Engineer: The target is a DUF296 domain-containing protein from Caldisphaera sp.: MKHRIDKNFIIAKLDKDEDLMFQLENLAVLYNINAGIILTGIGMLKNFEVGYFNGSNYDSININERYELVSMHGSITKNEPRLHIHVGLASPKKELIGGHLIRATVDPLVELTILKIDGSFSRVYNPETNLKEFDPVI

The starting nanobody is: QVQLQESGGGLVEAGGSLRLSCLGSGLSDDDQAMGWFRQAPGKEREFVASIDGDLGQTNYADSVKGRFTISRDNAKNTVYLQMSSLKPEDTAVYYCAGLDSKDGLVWGQGTQVTVSS

This is the structural model for those sequences.
């Protein structure tokens, strides 16, 4: 991958066969991102898993074919789960699917921009939702 | 493959100074961001400073702002951490880090910094 920071913007180009979630976590560590917003992500993904939260677990699908990454948004927090990302993905037939991104492999590339915010965001468990919920106050 | 080698650690009095060096090898011809991290005994590894390769923008942990300076010499493939006004709380093993496309974050072996009161 190639990456740089300009003021508070981390700009990256991920290459073929890179693990998208793994490399996003590595960027968060290297640039000390404890509060971040994924502003854009475009390119293509293969071997990806997207989910829908059913109240207890994620109901997910796995797709091995290469899809167009047409939208990518999310948040980065200090604690786990560090990444919360939703995607829109277009098939070769231009049919759009999407959801909660669990994993993906880059092919042939992804272009992304992360906004680094000073301070921290956190995830705080809520037993009523059974989720580690975003908390921007800390 | 990226390989990183730290040097310059040692014993220093509180209020003193040290300069750490990180020699990189296997880096591509690209100027990529590099960082310094530290780990005190029984604690998790924490961020200290980073420097962007292209614009040379720096980022510091709040605990070291105004006391530590990160810099790089691309001709020598070396990243420096100039530490001044050292405190006993700065005692740790210091690691440099860089990104590799396949292996992710690559760490050096670490260099011990001990600050006595």
């Amino acid at each position: 991958m190639k990456h740089r920071i300009d003021k508070n913007f981390i700009i990256a180009k991920l290459d073929k066969d890179e693990d998208l979630m793994f490399q996003l976590e590595n960027l968060a560590v290297l640039y000390n991102i404890n509060a971040g917003i994924i502003l854009t992500g475009i390119g293509m993904l293969k071997n990806f898993e997207v989910g829908y939260f059913n109240g207890s677990n994620y109901d997910s699908i796995n797709i091995n074919e290469r899809y167009e990454l047409v939208s990518m948004h999310g948040s980065i927090t200090k604690n786990e789960p560090r990444l919360h990302i939703h995607v829109g993905l277009a098939s070769p037939k231009k049919e759009l699917i999407g959801g909660h991104l669990i994993r993906a492999t880059v092919d042939p590339l992804v272009e992304l921009t992360i906004l680094k915010i000073d301070g921290s965001f956190s995830r705080v468990y809520n037993p009523e939702t059974n989720l580690k919920e975003f908390d921007p106050v800390i | 493959q990226v390989q990183l080698q730290e040097s310059g650690g040692g014993l220093v009095e509180a209020g003193g100074s040290l300069r750490l060096s990180c020699l990189g090898s296997g880096l591509s011809d690209d100027d990529q961001a590099m960082g310094w991290f530290r780990q005190a005994p029984g604690k998790e590894r924490e961020f200290v400073a980073s420097i962007d390769g292209d614009l040379g923008q720096t980022n510091y942990a709040d605990s070291v702002k105004g006391r530590f300076t990160i810099s790089r010499d691309n001709a020598k493939n070396t990243v420096y951490l100039q530490m001044s006004s050292l405190k006993p709380e700065d005692t740790a093993v210091y690691y440099c880090a860089g990104l590799d496309s396949k292996d992710g974050l690559v760490w050096g072996q670490g260099t011990q910094v001990t600050v006595s009161s």

How does it sit?

Analyst: All structures and binding outcomes here are computed predictions, not measurements. Numbering is sequential along each chain. The binder's CDR2 lies along the target's strand around Arg4 and Ile5. CDR3 and framework Phe37 cover the target helix running through Asn26, Val29 and Leu30, while CDR1 reaches the target's Lys2 and Tyr31.

Engineer: In CDR3, Ala97 grazes the target's Leu30, and Leu105 rests on its Asn26, Val29 and Leu30. Is A97F/L105P likely to reinforce the interaction?

Analyst: No, it likely weakens it, so the start remains the current lead. Phe97 covers the target's Val29 and Leu30, while Pro105 meets Phe22 and Asn26. Proline may constrain the loop awkwardly, but neither replacement is isolated.

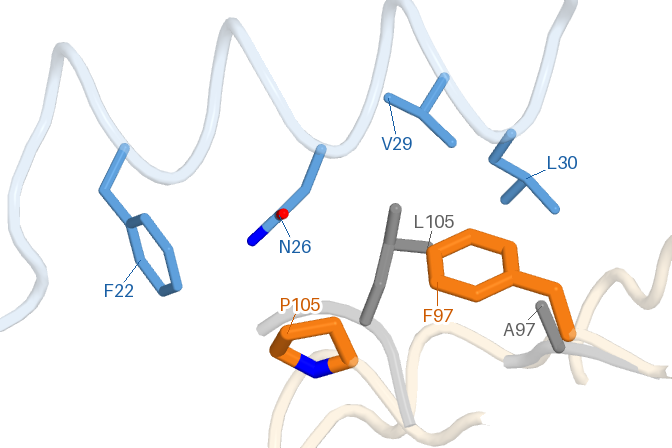
A97F/L105P near target Phe22, Asn26, Val29 and Leu30, with old side chains gray, new ones orange and target residues blue. Dashes in these pictures mark polar contacts in a single prediction; the text goes by what most predictions agree on, which may be fewer bonds.

Engineer: Gln32 in CDR1 brushes the target's His3, and Leu55 in CDR2 lies against its Arg4 and Asp6. Does binding rise with Q32N/L55T?

Analyst: Yes, it is predicted to rise, and this becomes the current lead. Asn32 and Thr55 hydrogen-bond to the target backbone at His3 and Ile5, respectively. Short polar side chains plausibly suit an exposed strand edge, though either could be responsible.

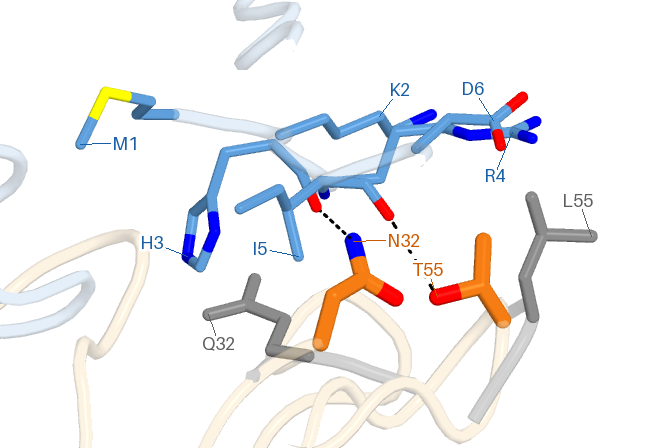
Q32N/L55T beside target Met1 through Asp6.

Engineer: Lys102 in CDR3 has no stable target contact. Would K102R make a poorer binder?

Analyst: No, it is predicted to be about as good, and is not kept. Arginine preserves the charge and finds no lasting partner either.

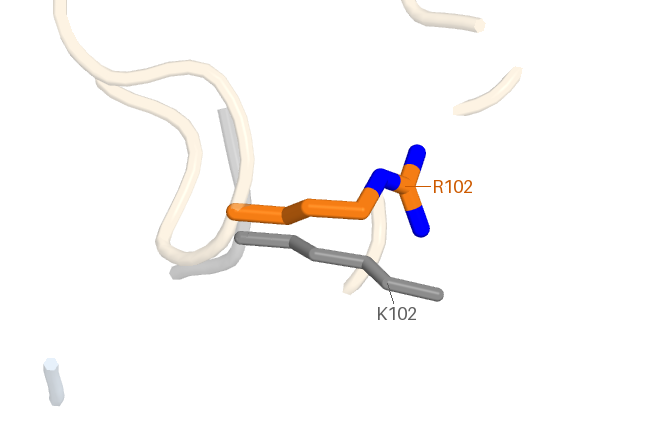
K102R, with no target residue close enough to draw.

Engineer: Met34 grazes the target's Leu30. Asp52 lies against its Arg4 and hydrogen-bonds to Ile5's backbone and Tyr31. Gln57 bonds to the target's Lys7 backbone. Does M34Y/D52V/Q57D help, hurt or do neither?

Analyst: It hurts badly in the prediction. Tyr34 adds nothing, Val52 only leans on the target's Tyr31, and Asp57 only on Ile5. Losing those hydrogen bonds probably matters.

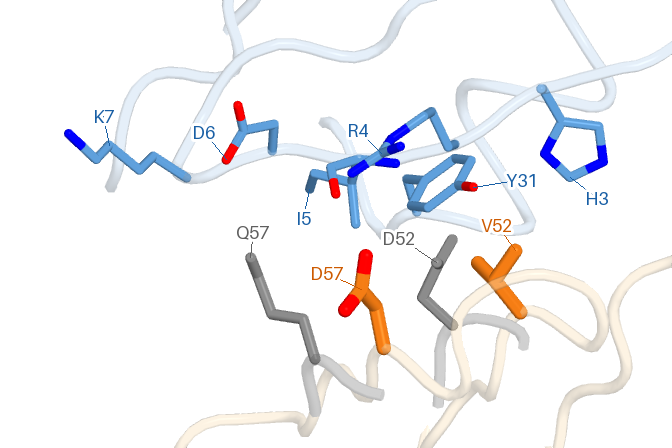
D52V/Q57D near target His3 through Lys7 and Tyr31.

Engineer: Besides Asp52's bonds, Leu99 nestles among the target's Met1, His3, Asn26 and Leu30, and Ser101 skims its Met1, Glu18 and Gln23. Does D52L/L99Q/S101N undermine the current lead?

Analyst: Yes, predicted binding is far worse. The complex has no reliable pose, so its contacts cannot explain why. Swapping polar and hydrophobic character at positions 52 and 99 is a plausible cause.

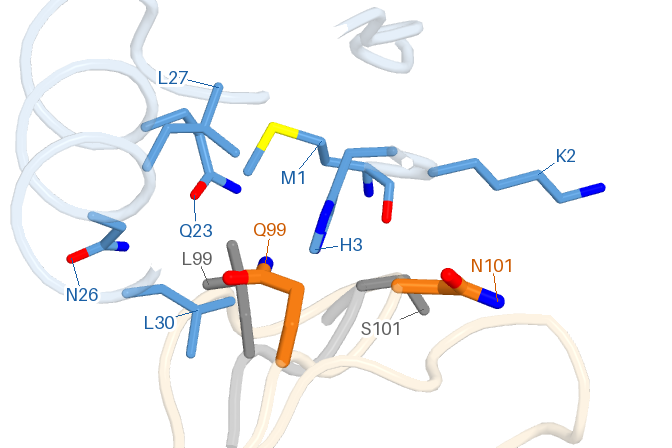
L99Q/S101N near target Met1, His3, Gln23, Asn26 and Leu30.

Engineer: Is L99Y alone, in that same hollow, likely to strengthen the interaction?

Analyst: No, it likely weakens it greatly. Tyr99 hydrogen-bonds to the target's Gln23 but leaves Asn26 and Leu30. Leucine's fit seems worth more than the new bond.

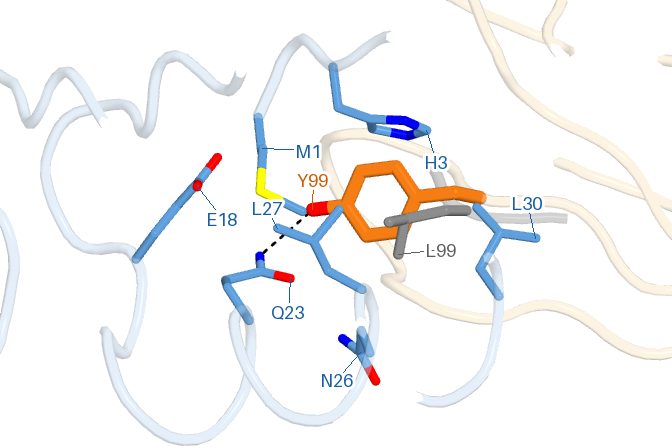
L99Y among target Met1, His3, Gln23, Asn26 and Leu30.

Engineer: Asp54 in CDR2 forms a salt bridge with the target's Arg4. Does binding go up with D54I?

Analyst: Yes, modelled binding improves, making this the current lead. Ile54 rests against that arginine. An exposed salt bridge may be worth little, whereas arginine's long side chain offers a surface for packing.

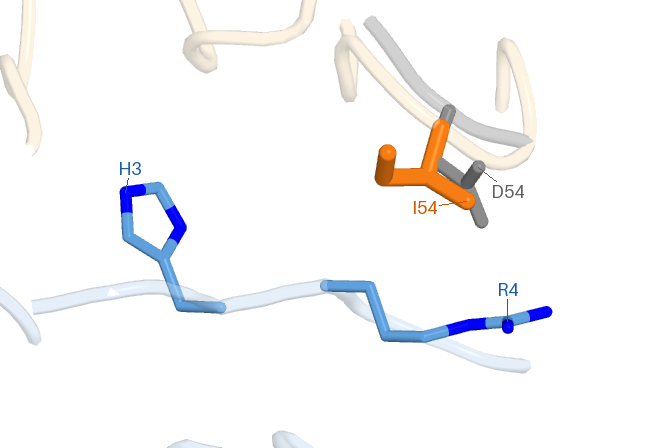
D54I beside target His3 and Arg4.

Engineer: Lys102 still lacks a steady partner. Would K102R make this lead a poorer binder?

Analyst: No, predicted binding is about the same. Arg102 again holds no target contact, and lysine stays.

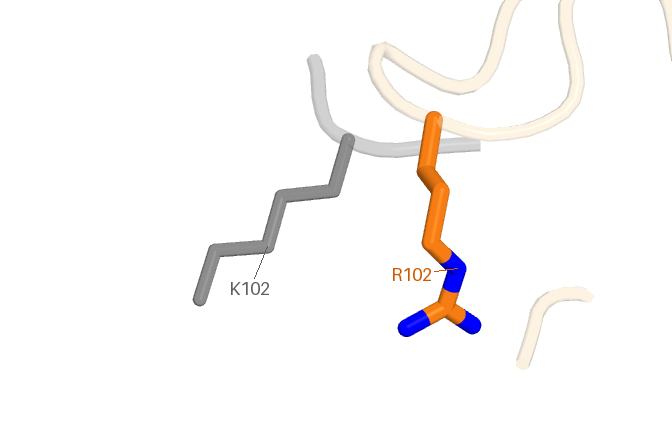
K102R, with no target residue near enough to show.

Engineer: Ala33 in CDR1 sits against the target's Leu30 and Tyr31. How would you rate A33V?

Analyst: It is predicted to hurt. Val33 also reaches the target's His3, but the binder's Ile54 leaves Arg4 and its Ser101 loses a backbone bond to Met1. The extra bulk may displace neighboring loops.

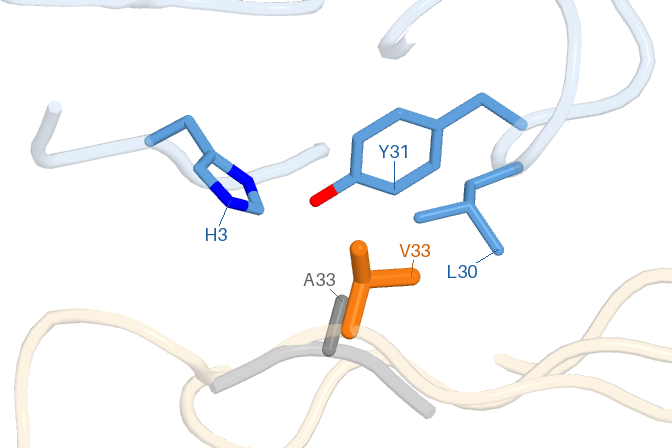
A33V against target His3, Leu30 and Tyr31.

Engineer: Asp52 bonds to the target's Ile5 and Tyr31, Ile54 rests on Arg4, and Ser101 pairs with Met1's backbone. Does D52N/I54E/S101M erode what the current lead does well?

Analyst: Yes, severely, by prediction. Asn52 bonds to the target's His3 backbone instead, Glu54 finds no steady partner, and Met101 makes only glancing contact. Even asparagine apparently cannot reproduce aspartate's bonds in this combination.

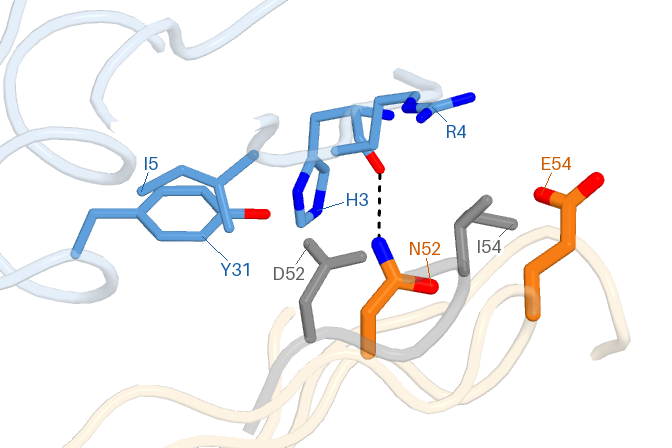
D52N/I54E near target His3, Arg4, Ile5 and Tyr31.

Engineer: Unlike Asp52, CDR3's Asp100 and Asp103 have no stable target contacts. Is D52S/D100E/D103Y likely to reinforce the interaction?

Analyst: No, it is likely much weaker. Ser52 only brushes the target's Ile5, Glu100 skims Gln23, and Tyr103 engages nothing. Serine may be too short to bridge strand and helix.

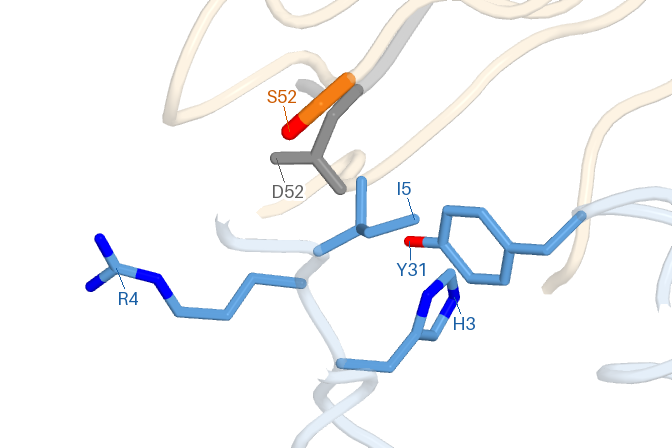
D52S near target His3, Arg4, Ile5 and Tyr31.

Engineer: Gly35 grazes the target's Leu30, Leu105 covers its Asn26 and Val29, and Asp52 makes its usual bonds. Does binding rise with G35D/D52Y/L105F?

Analyst: No, it is predicted to fall sharply, with no dependable pose. Every side chain grows, so crowding is possible, but there are no contacts to judge by.

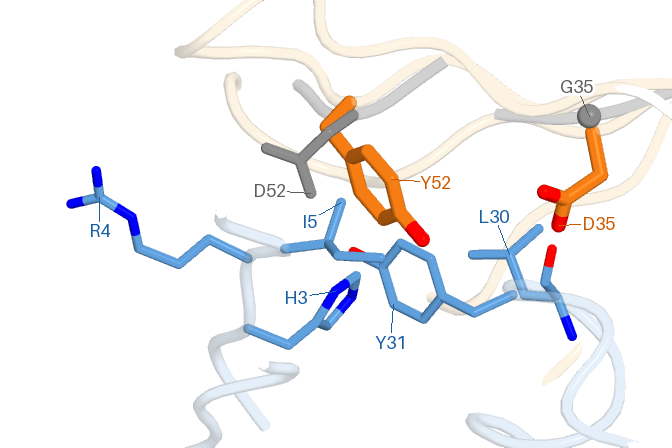
G35D/D52Y laid onto the earlier design's pose, near target His3, Arg4, Ile5, Leu30 and Tyr31.

Engineer: Would D52S/L105I, at those same strand and helix contacts, give a poorer binder?

Analyst: Yes, a much poorer one is predicted. Ile105 keeps the target's Asn26 and Val29, while Ser52 again loses the hydrogen bonds. That points toward position 52, without isolating it.

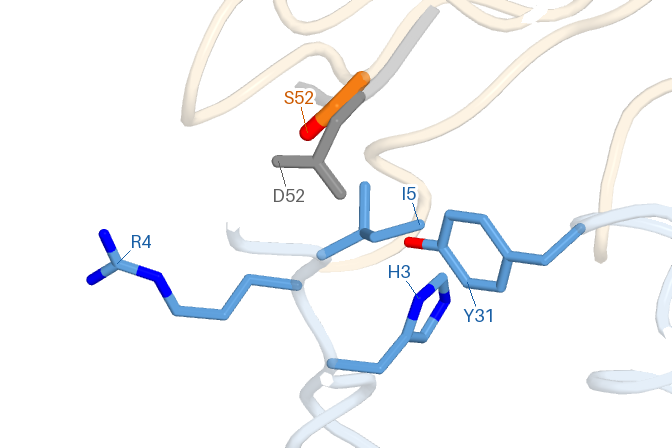
D52S beside target His3, Arg4, Ile5 and Tyr31.

Engineer: Leu99 fills its hollow, Ser101 bonds to the target's Met1, and Leu105 lies on the helix. Is L99V/S101R/L105I helpful, harmful or neutral?

Analyst: Very harmful, as modelled. Val99 retains only the target's Leu30, Arg101's backbone bonds to Gln23, and Ile105 preserves leucine's contacts. Valine probably leaves the hollow underfilled.

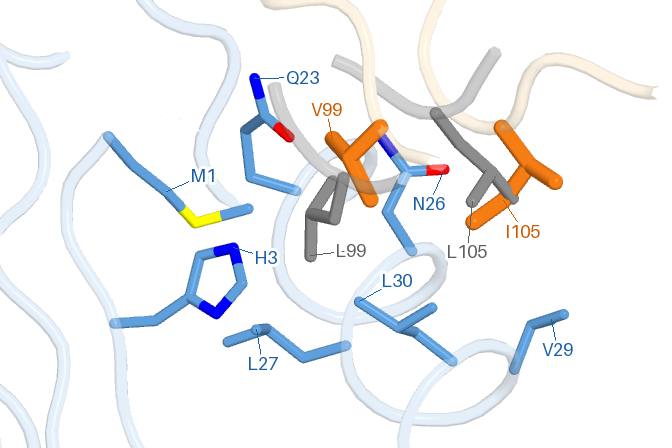
L99V/L105I near target Met1, His3, Asn26, Val29 and Leu30.

Engineer: Ala33 touches the target's Leu30 and Tyr31, and Lys102 remains unengaged. Does A33V/K102R undermine the current lead?

Analyst: Yes, predicted binding is worse. Val33 again reaches the target's His3, and Arg102 has no partner. The separate replacements implicate valine.

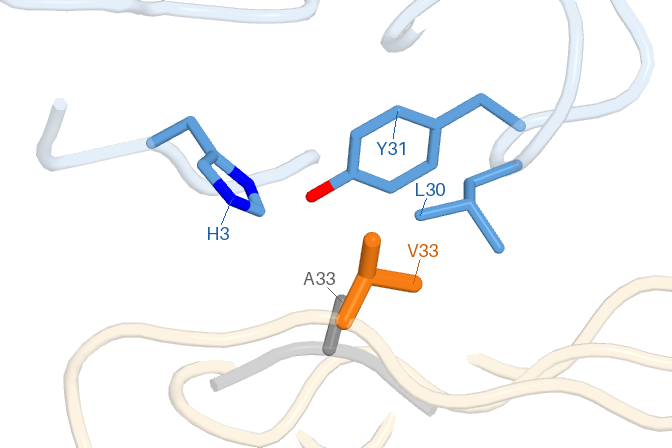
A33V beside target His3, Leu30 and Tyr31.

Engineer: Asn59 in CDR2 bonds to the target's Tyr31 backbone, Ser101 to Met1's, and Gly104 skims Gln23 and Asn26. Is N59V/S101G/G104R likely to strengthen the interaction?

Analyst: Yes, likely so, and it becomes the current lead. Val59 and Arg104 touch only lightly. The backbones of Gly101 and Asp103 bond to the target's Gln23 and Asn26, and the binder's Ser50 bonds to Leu30's backbone. CDR3 may settle better on the helix, though no single replacement can be credited.

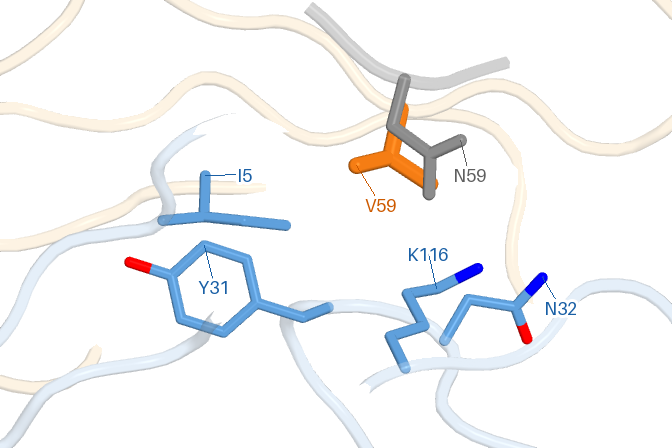
N59V near target Ile5, Tyr31, Asn32 and Lys116.

Engineer: Asp52 and Thr55 both bond to the target's Ile5 backbone, and Arg104 brushes its Asn26. Does binding increase with D52L/T55N/R104Y?

Analyst: No, it drops steeply in the prediction. Leu52 lies against the target's His3, Leu30 and Tyr31, Asn55 loses steady contact, and Tyr104 adds nothing. Hydrophobic packing apparently cannot replace the strand bonds.

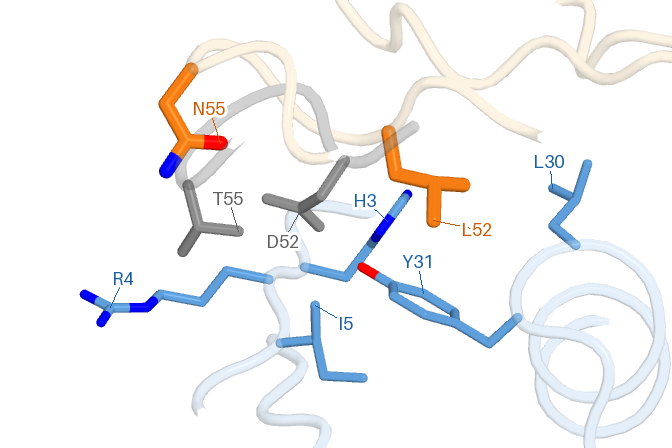
D52L/T55N near target His3, Arg4, Ile5, Leu30 and Tyr31.

Engineer: Which design is best overall?

Analyst: The one carrying Q32N/D54I/L55T/N59V/S101G/G104R, predicted to bind far better than the start, with a confidently modelled interface: QVQLQESGGGLVEAGGSLRLSCLGSGLSDDDNAMGWFRQAPGKEREFVASIDGITGQTVYADSVKGRFTISRDNAKNTVYLQMSSLKPEDTAVYYCAGLDGKDRLVWGQGTQVTVSS

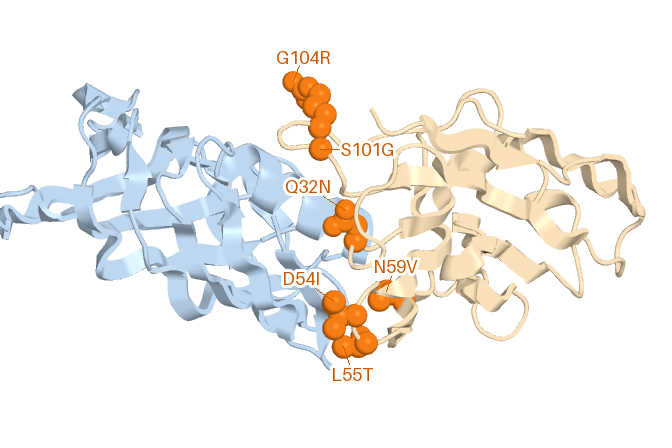
The final complex, with the target pale blue, the binder pale orange and side chains that differ from the start as orange spheres.

Engineer: What does this target want from a binder?

Analyst: Along the target's strand, the predictions favor hydrogen bonds from Asp52, Thr55 and Gln57, with hydrophobic Ile54 against the target's Arg4. On its helix, they favor Leu99 in the hollow, Leu105 and Phe37 over Val29, a small Ala33, and CDR3 backbone bonds to Gln23 and Asn26. They argue against enlarging Ala33, resizing Leu99 or replacing Asp52. Every design lacking that aspartate fares far worse, although each carries other replacements too.